The target is a DNA-binding response regulator from Flavobacteriaceae, possibly a single domain of it.

Target sequence: MKHNLIIADDHKMFLDGLLSILKTESNYNIIFTAKHGGHVQKYISINTEEQIDLVITDVTMPEVDGITLNKWIKENHRTIKTLVVSMHNTPEIIDDLIESNVDATFKKTHKRKNF

Starting minibinder: GEVPEIRLRLPRFEFRLEADDSPESIERAYRELQRRVARTGRRLPRPSSAAELAFVKILAAILLVFNPPQ

Here is the predicted structure of the unmutated complex.
């Protein structure tokens, strides 16, 4: 069974790396990628009959950031799961995500300043 | 105190990106990830660097989102 994924990240190198590893997996279908959270919102709103299983989003994006996107998804499309990837997980960001019922977070260490 | 992520269904999937490129560090992280996703029946790709390990960690998180522990 395949799961339909959307990836939202404005960091090209990270997006390319994530796409590369996901291409080796037969169970995941990348149906949409975006650099802005608003593009994800529009895609989901227009494609109401498409099964969307998971949105993977970076926190920092132009216009609509990942925290805002997660909250909007949980308020308007509660069956869509969310994974938020952050390079800088402050307690405030984590609290916001938990209050908005994010499904998972991925947290970086402080050691990786050259990423 | 620990961050409120514990309330998330996957608080124990918070993996640090702190592994260096040493083979021992990468292997330890890989074995831990593989152990955590073992119930999914899926084999994670084996990373050859800390950068690749970061993506393998994200893949593990994806597997667990769709196959949450009881």
């Amino acid at each position: 069974m395949k799961h339909n994924l959307i990836i939202a990240d404005d960091h090209k190198m990270f997006l390319d790396g994530l796409l590369s590893i996901l291409k080796t997996e037969s169970n995941y279908n990348i149906i949409f990628t975006a650099k802005h959270g608003g593009h994800v919102q529009k895609y989901i709103s227009i494609n109401t009959e498409e099964q969307i299983d998971l949105v993977i989003t970076d926190v920092t994006m132009p216009e609509v950031d990942g925290i805002t996107l997660n909250k909007w998804i949980k308020e308007n499309h509660r069956t869509i799961k969310t994974l938020v990837v952050s390079m800088h997980n402050t307690p405030e960001i984590i609290d916001d995500l938990i209050e908005s019922n994010v499904d998972a977070t991925f947290k970086k260490t402080h050691k990786r300043k050259n990423f | 105190g620990e961050v409120p992520e514990i309330r998330l269904r996957l608080p124990r999937f918070e993996f640090r990106l702190e592994a260096d490129d040493s083979p021992e560090s990468i292997e330890r992280a890989y074995r831990e990830l593989q152990r955590r996703v073992a119930r999914t029946g899926r084999r994670l790709p084996r990373p050859s660097s800390a950068a690749e390990l970061a993506f393998v960690k994200i893949l593990a998180a994806i597997l667990l989102v769709f196959n949450p522990p009881q």

All structures and effects on binding described here are computed predictions, not measurements.

Step 1 makes the binder replacements E5I, R42P and A61P in the starting design, the first baseline. E5 grazes target K107, R42 forms a salt bridge with target E25, and A61, in helix 2, rests on target L83. Predicted affinity decreases sharply, and the baseline stays. The variant has no reliable placement on the target. Proline may distort the helix, though losing the salt bridge could also matter.

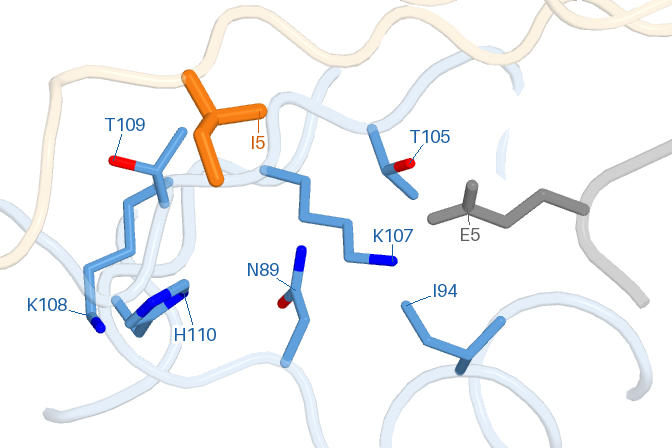
E5I overlaid on the earlier pose near target T105 and K107, with the old side chain gray, the new one orange and target residues blue. In every panel, a dashed line is a polar contact in that particular model; the text counts only contacts that most of the models share.

Step 2 changes helix 2 with F55H, V56I and L59N. F55 covers target F14, G17, L18 and I21, while V56 meets target I21 and L59 target E25. Predicted affinity decreases, so none is kept. In a shifted pose, H55 and I56 retain their partners, and N59 touches target L22 and hydrogen-bonds to E25. The more polar side chains probably suit this greasy patch less well.

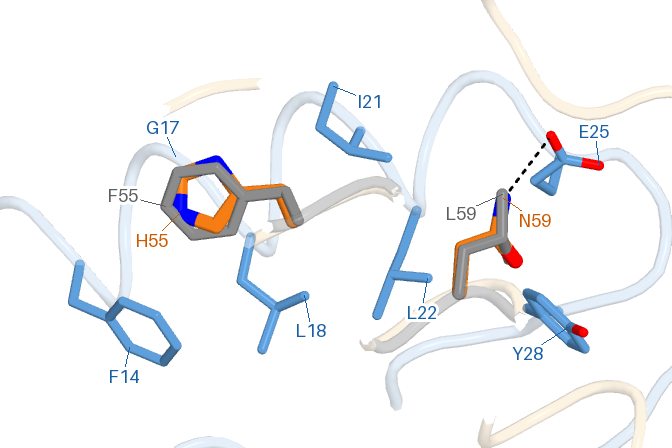
F55H and L59N beside target F14, L18, I21, L22 and E25.

Step 3 combines E14Q, F55L and F66H. Binder E14 has no lasting contact, F55 covers the greasy patch, and F66 sits among target H3, L5, Y28, D53, L54 and K81. A large decrease in predicted affinity leaves the baseline in place. No dependable pose emerges, perhaps because both phenylalanines supply important nonpolar surface.

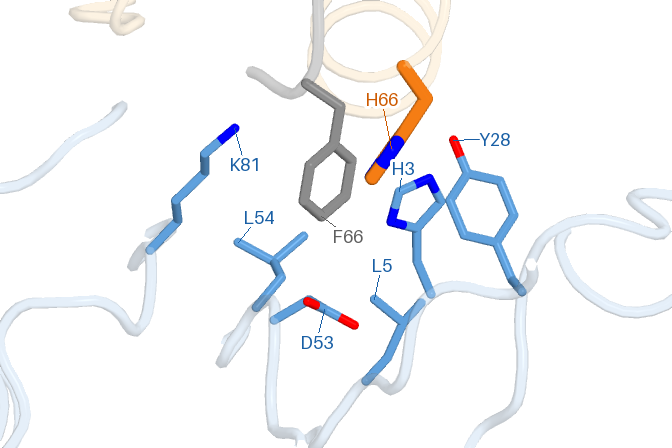
F66H among target H3, L5, Y28 and L54.

Step 4 tries E18I in strand 2, where the glutamate only brushes target K111. Predicted affinity is essentially unchanged, and E18 stays. Isoleucine brushes the same lysine, suggesting that this position contributes little in this pose.

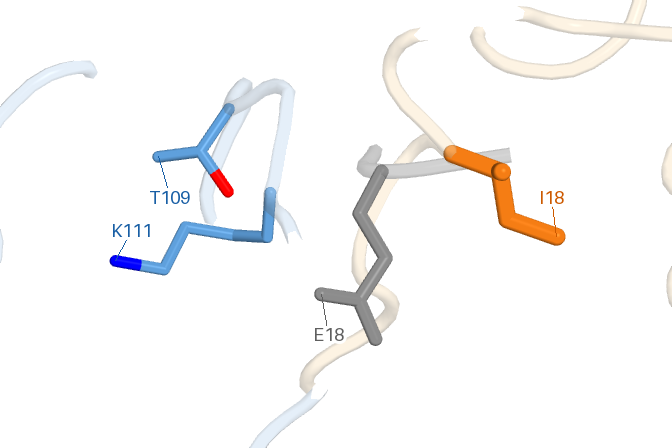
E18I near target T109 and K111.

Step 5 makes F15Y, at a strand 2 residue with no stable target partner. Predicted affinity holds about level, so the baseline stands. Tyrosine finds no partner either, and a shift that brings binder A54 onto target F106 yields no evident benefit.

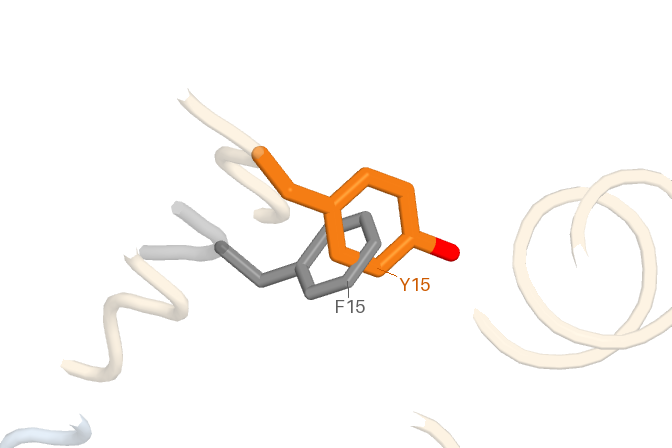
F15Y, with the old binder overlaid on the new pose.

Step 6 introduces R9N, F55L and F66Y. Loop residue R9 grazes target D103, while F55 lies by target L18 and F66 by target Y28. Predicted affinity decreases steeply, and all three are dropped. The variant cannot be placed with confidence. The site around binder position 66 may disfavor an added hydroxyl, but the other replacements could equally be responsible.

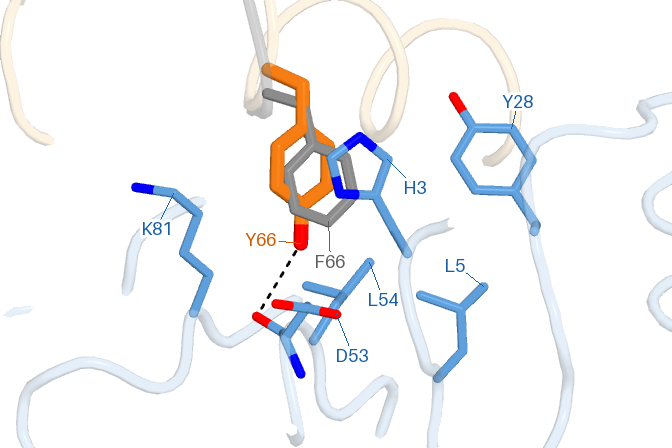
F66Y among target H3, Y28, D53 and L54.

Step 7 brings E2F and P4F to strand 1 and L10A to the following loop. E2 and P4 make no persistent contact, and L10 leans on target A104. Predicted affinity increases greatly, and this becomes the baseline. The pose shifts: F2 lies against target K108 and H110, F4 against target F106 and K108, and A10 has no regular partner. Binder G1, V3 and E5 gain backbone hydrogen bonds to target K111, T109 and K107, respectively. The new rings plausibly brace this pairing of strands, although the replacements are not tested separately here.

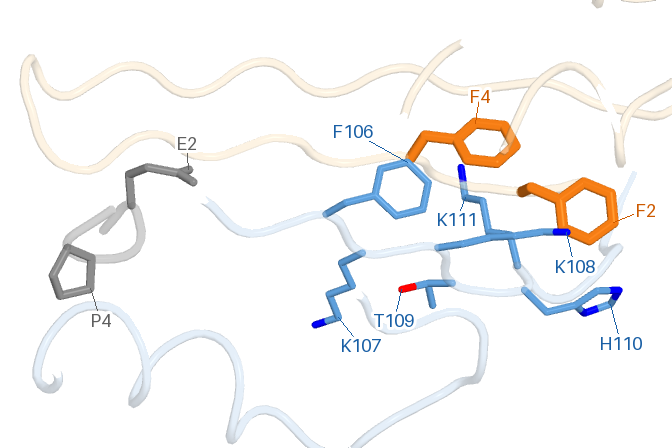
E2F and P4F along target F106 to K111, with the old binder overlaid on the new pose.

Step 8 applies A54L, V65A and F66D to helix 2. A54 lightly touches target M87, F106 and K108, V65 meets target K81, and F66 fills the site around target L5, Y28 and L54. The decrease in predicted affinity is large, and the baseline is retained. In the altered pose, L54 of the binder just reaches target I21, A65 loses contact, and D66 holds only target H3, with a hydrogen bond. Binder I58 also leaves target F14, L18 and F106. A carboxylate in a largely nonpolar site near target D53 may help dislodge the helix.

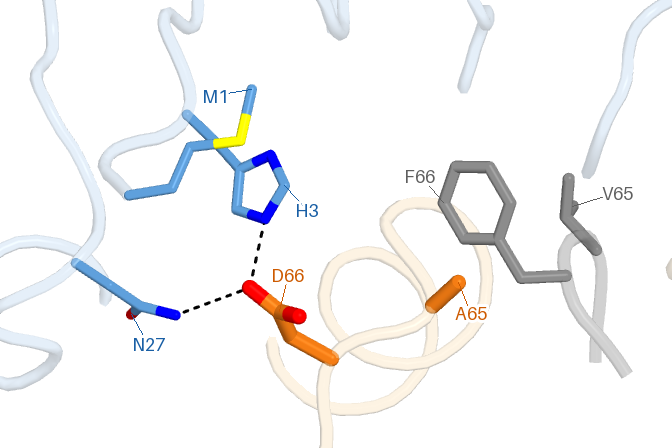
F66D and V65A with target M1, H3 and N27, the old binder overlaid on the new pose.

Step 9 tests F55N, I62Y and F66L. Between the sites of the two phenylalanines, I62 nestles against target L22, Y28, L54 and I56. Predicted affinity decreases strongly, and the set is discarded. N55 loses target F14 and L18, Y62 trades target L22 and I56 for L5, and L66 reaches only target H3. Binder R42 and L59 let go of target E25. Thinner hydrophobic packing along the helix is the likely cause.

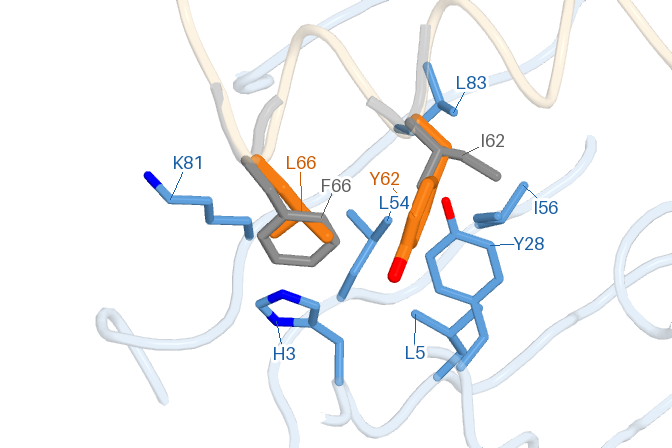
I62Y and F66L near target H3, L5, Y28 and L54.

Step 10 makes E14D, shortening a strand 2 side chain that has no sustained contact with the target. Predicted affinity decreases, so E14 remains. Aspartate makes no lasting contact either, and the contacts do not explain the result.

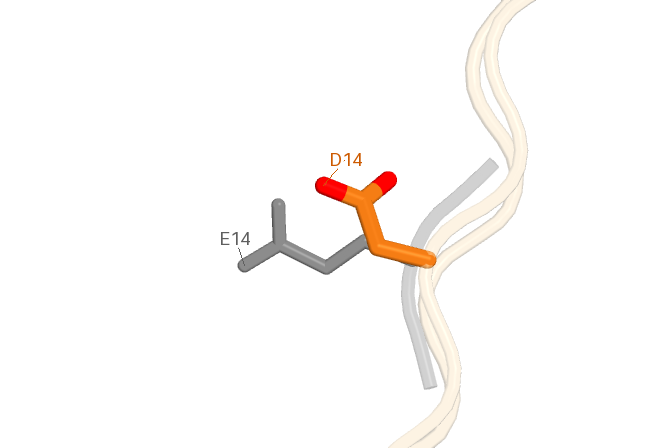
E14D, with no target residue close enough to be drawn.

Step 11 combines I6V, R9F and F55L. I6 grazes target T105 and F106, and F55 covers its usual patch. R9 lies along target N101, V102 and D103, with a hydrogen bond to N101 and a backbone one to D103. The result is a decrease in predicted affinity, and nothing carries forward. V6 behaves like isoleucine. F9 keeps the backbone bond and spreads onto target I98, A104 and T105 but loses N101, while L55 loses target I21. The added packing apparently fails to repay these losses.

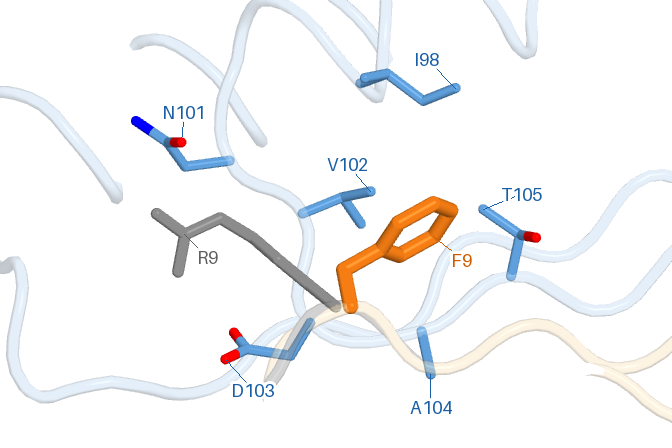
R9F beside target I98 and N101 to T105.

Step 12 makes F2K, V3G and R9M. F2 rests on target K108 and H110, V3 pairs with the backbone of target T109 and touches K111, and R9 holds the target loop around N101. Predicted affinity decreases, leaving the baseline as it is. K2 has no stable partner, G3 hardly reaches target T109, M9 meets only target I98, and binder G1 loses its backbone bond. Flexible glycine and a lysine facing a basic target segment may fray the strand pairing.

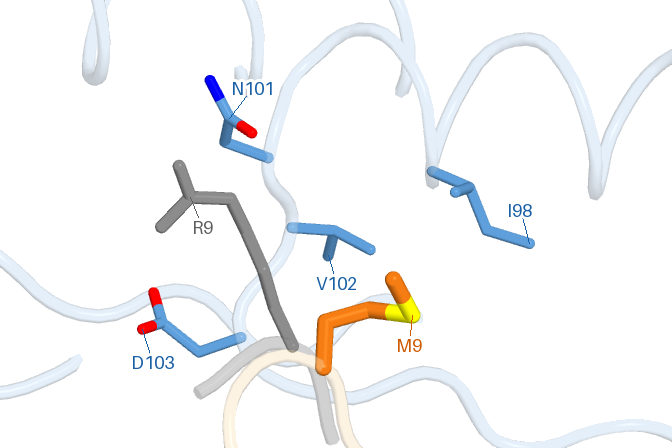
R9M near target I98, N101, V102 and D103.

Step 13 introduces G1N, F4L and A54W. G1 bonds to the backbone of target K111, F4 lies on target F106 and K108, and A54 skims those two and M87. Predicted affinity decreases substantially, and the variant is set aside. Yet N1 and L4 keep their partners, and W54 presses on target F14, M87, F106 and K108. Binder E5 gains a salt bridge to target K107, but binder R7 comes near that like charge and L8 leaves target A104. Tryptophan may crowd the interface, or leucine may be a poor substitute for the ring.

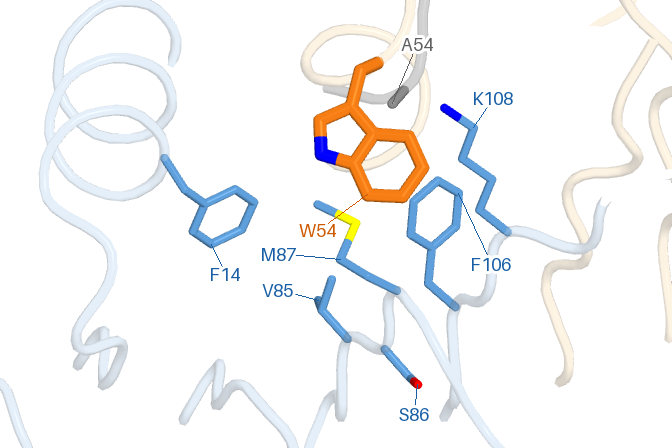
A54W among target F14, M87, F106 and K108.

Step 14 makes F4M alone, replacing the ring that lies on target F106 and K108. There is a large decrease in predicted affinity, so F4 is kept. Methionine makes no consistent contact, binder F2 loses target K108, and binder E18 loses a salt bridge with target K111. The flat, rigid ring seems to support contacts beyond its own.

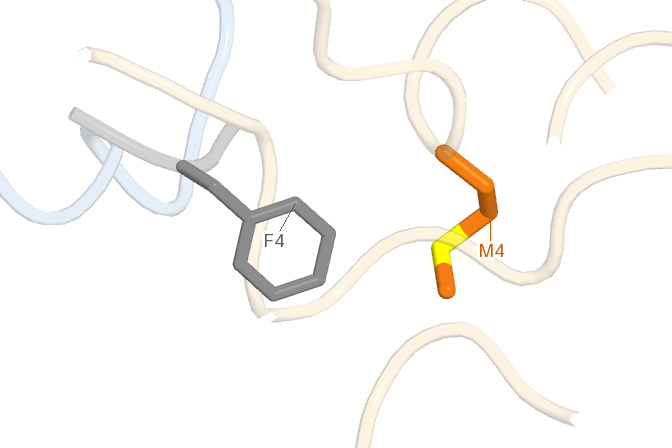
F4M, with the old binder overlaid on the new pose.

Step 15 tries R7Y, L8D and L63W. R7 touches target I98 and pairs with the backbone of T105, L8 rests on target A104, and L63 on target Y28. Predicted affinity decreases, and the baseline holds. Y7 touches target I94 and T105 without the backbone bond, D8 only grazes target D103, and W63 adds target E25. Binder G1, F4 and R9 also lose contacts. Aspartate, a poor strand former placed near another acid, may loosen the pairing.

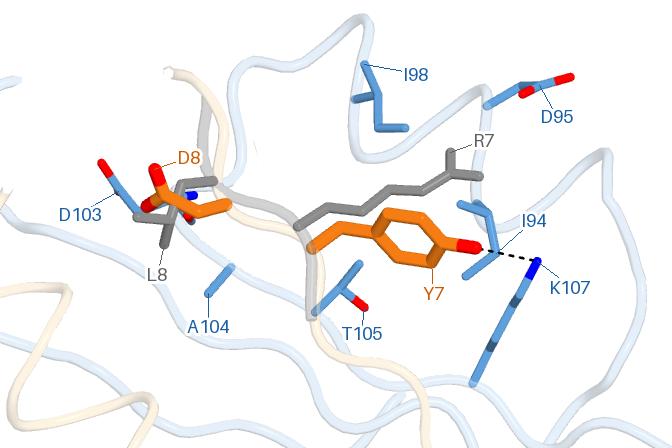
R7Y and L8D near target I94, I98, D103, A104 and T105.

Step 16 makes K57F in helix 2, where the lysine lies against target F106. Predicted affinity increases, and the replacement joins the baseline. F57 keeps that partner, and binder I58 gains target V85. An aromatic ring probably matches the target's phenylalanine better than a flexible, charged chain does.

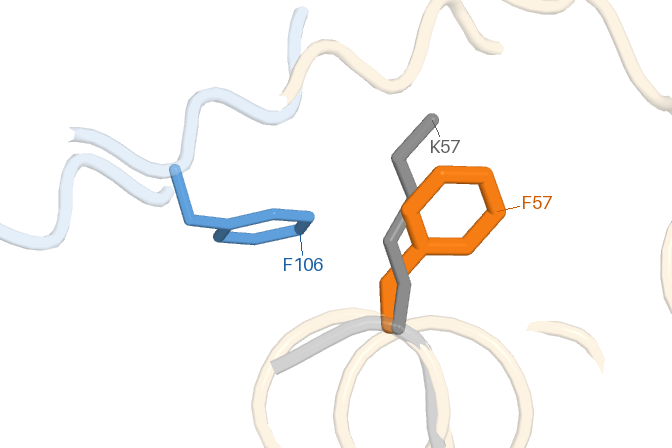
K57F beside target F106.

The best design carries E2F, P4F, L10A and K57F, with a confidently modelled interface and a predicted affinity far above that of the start.

Final sequence: GFVFEIRLRAPRFEFRLEADDSPESIERAYRELQRRVARTGRRLPRPSSAAELAFVFILAAILLVFNPPQ

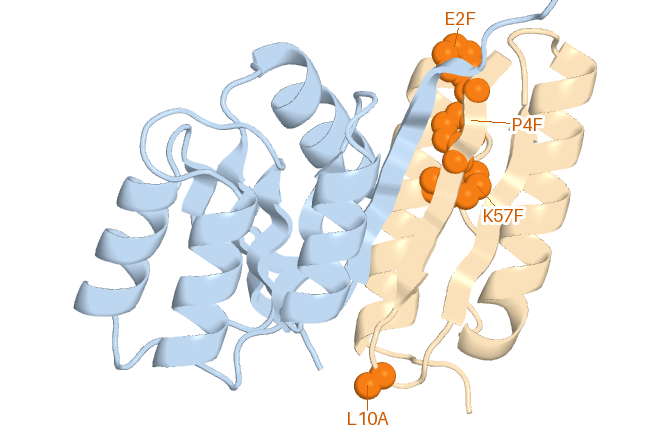
The final complex, with the target pale blue, the binder pale orange and side chains that differ from the start as orange spheres.

The predictions favor a binder that holds this target with both a strand and a helix. Binder positions 1, 3, 5, 7 and 9 make backbone hydrogen bonds along the target from K111 to D103. Phenylalanines at binder positions 4 and 57, both against target F106, have the clearest support, since single replacements test each. F2, V3, a nonpolar L8 and a hydrogen-bonding R9 also appear useful, on evidence from combined replacements.

On the helix, the predictions favor hydrophobic side chains: F55 and I58 against target F14 and L18, I62 against target Y28, L54 and I56, and F66 by target H3, L5 and Y28. Every variant replacing F55 or F66 has lower predicted affinity, though none changes either alone. Grouped replacements also caution against proline in the helix, polar residues on its contact face, bulk at binder position 54, and glycine at 3 or aspartate at 8 in the pairing strand. Methionine at binder position 4 and aspartate at 14 are each disfavored on their own.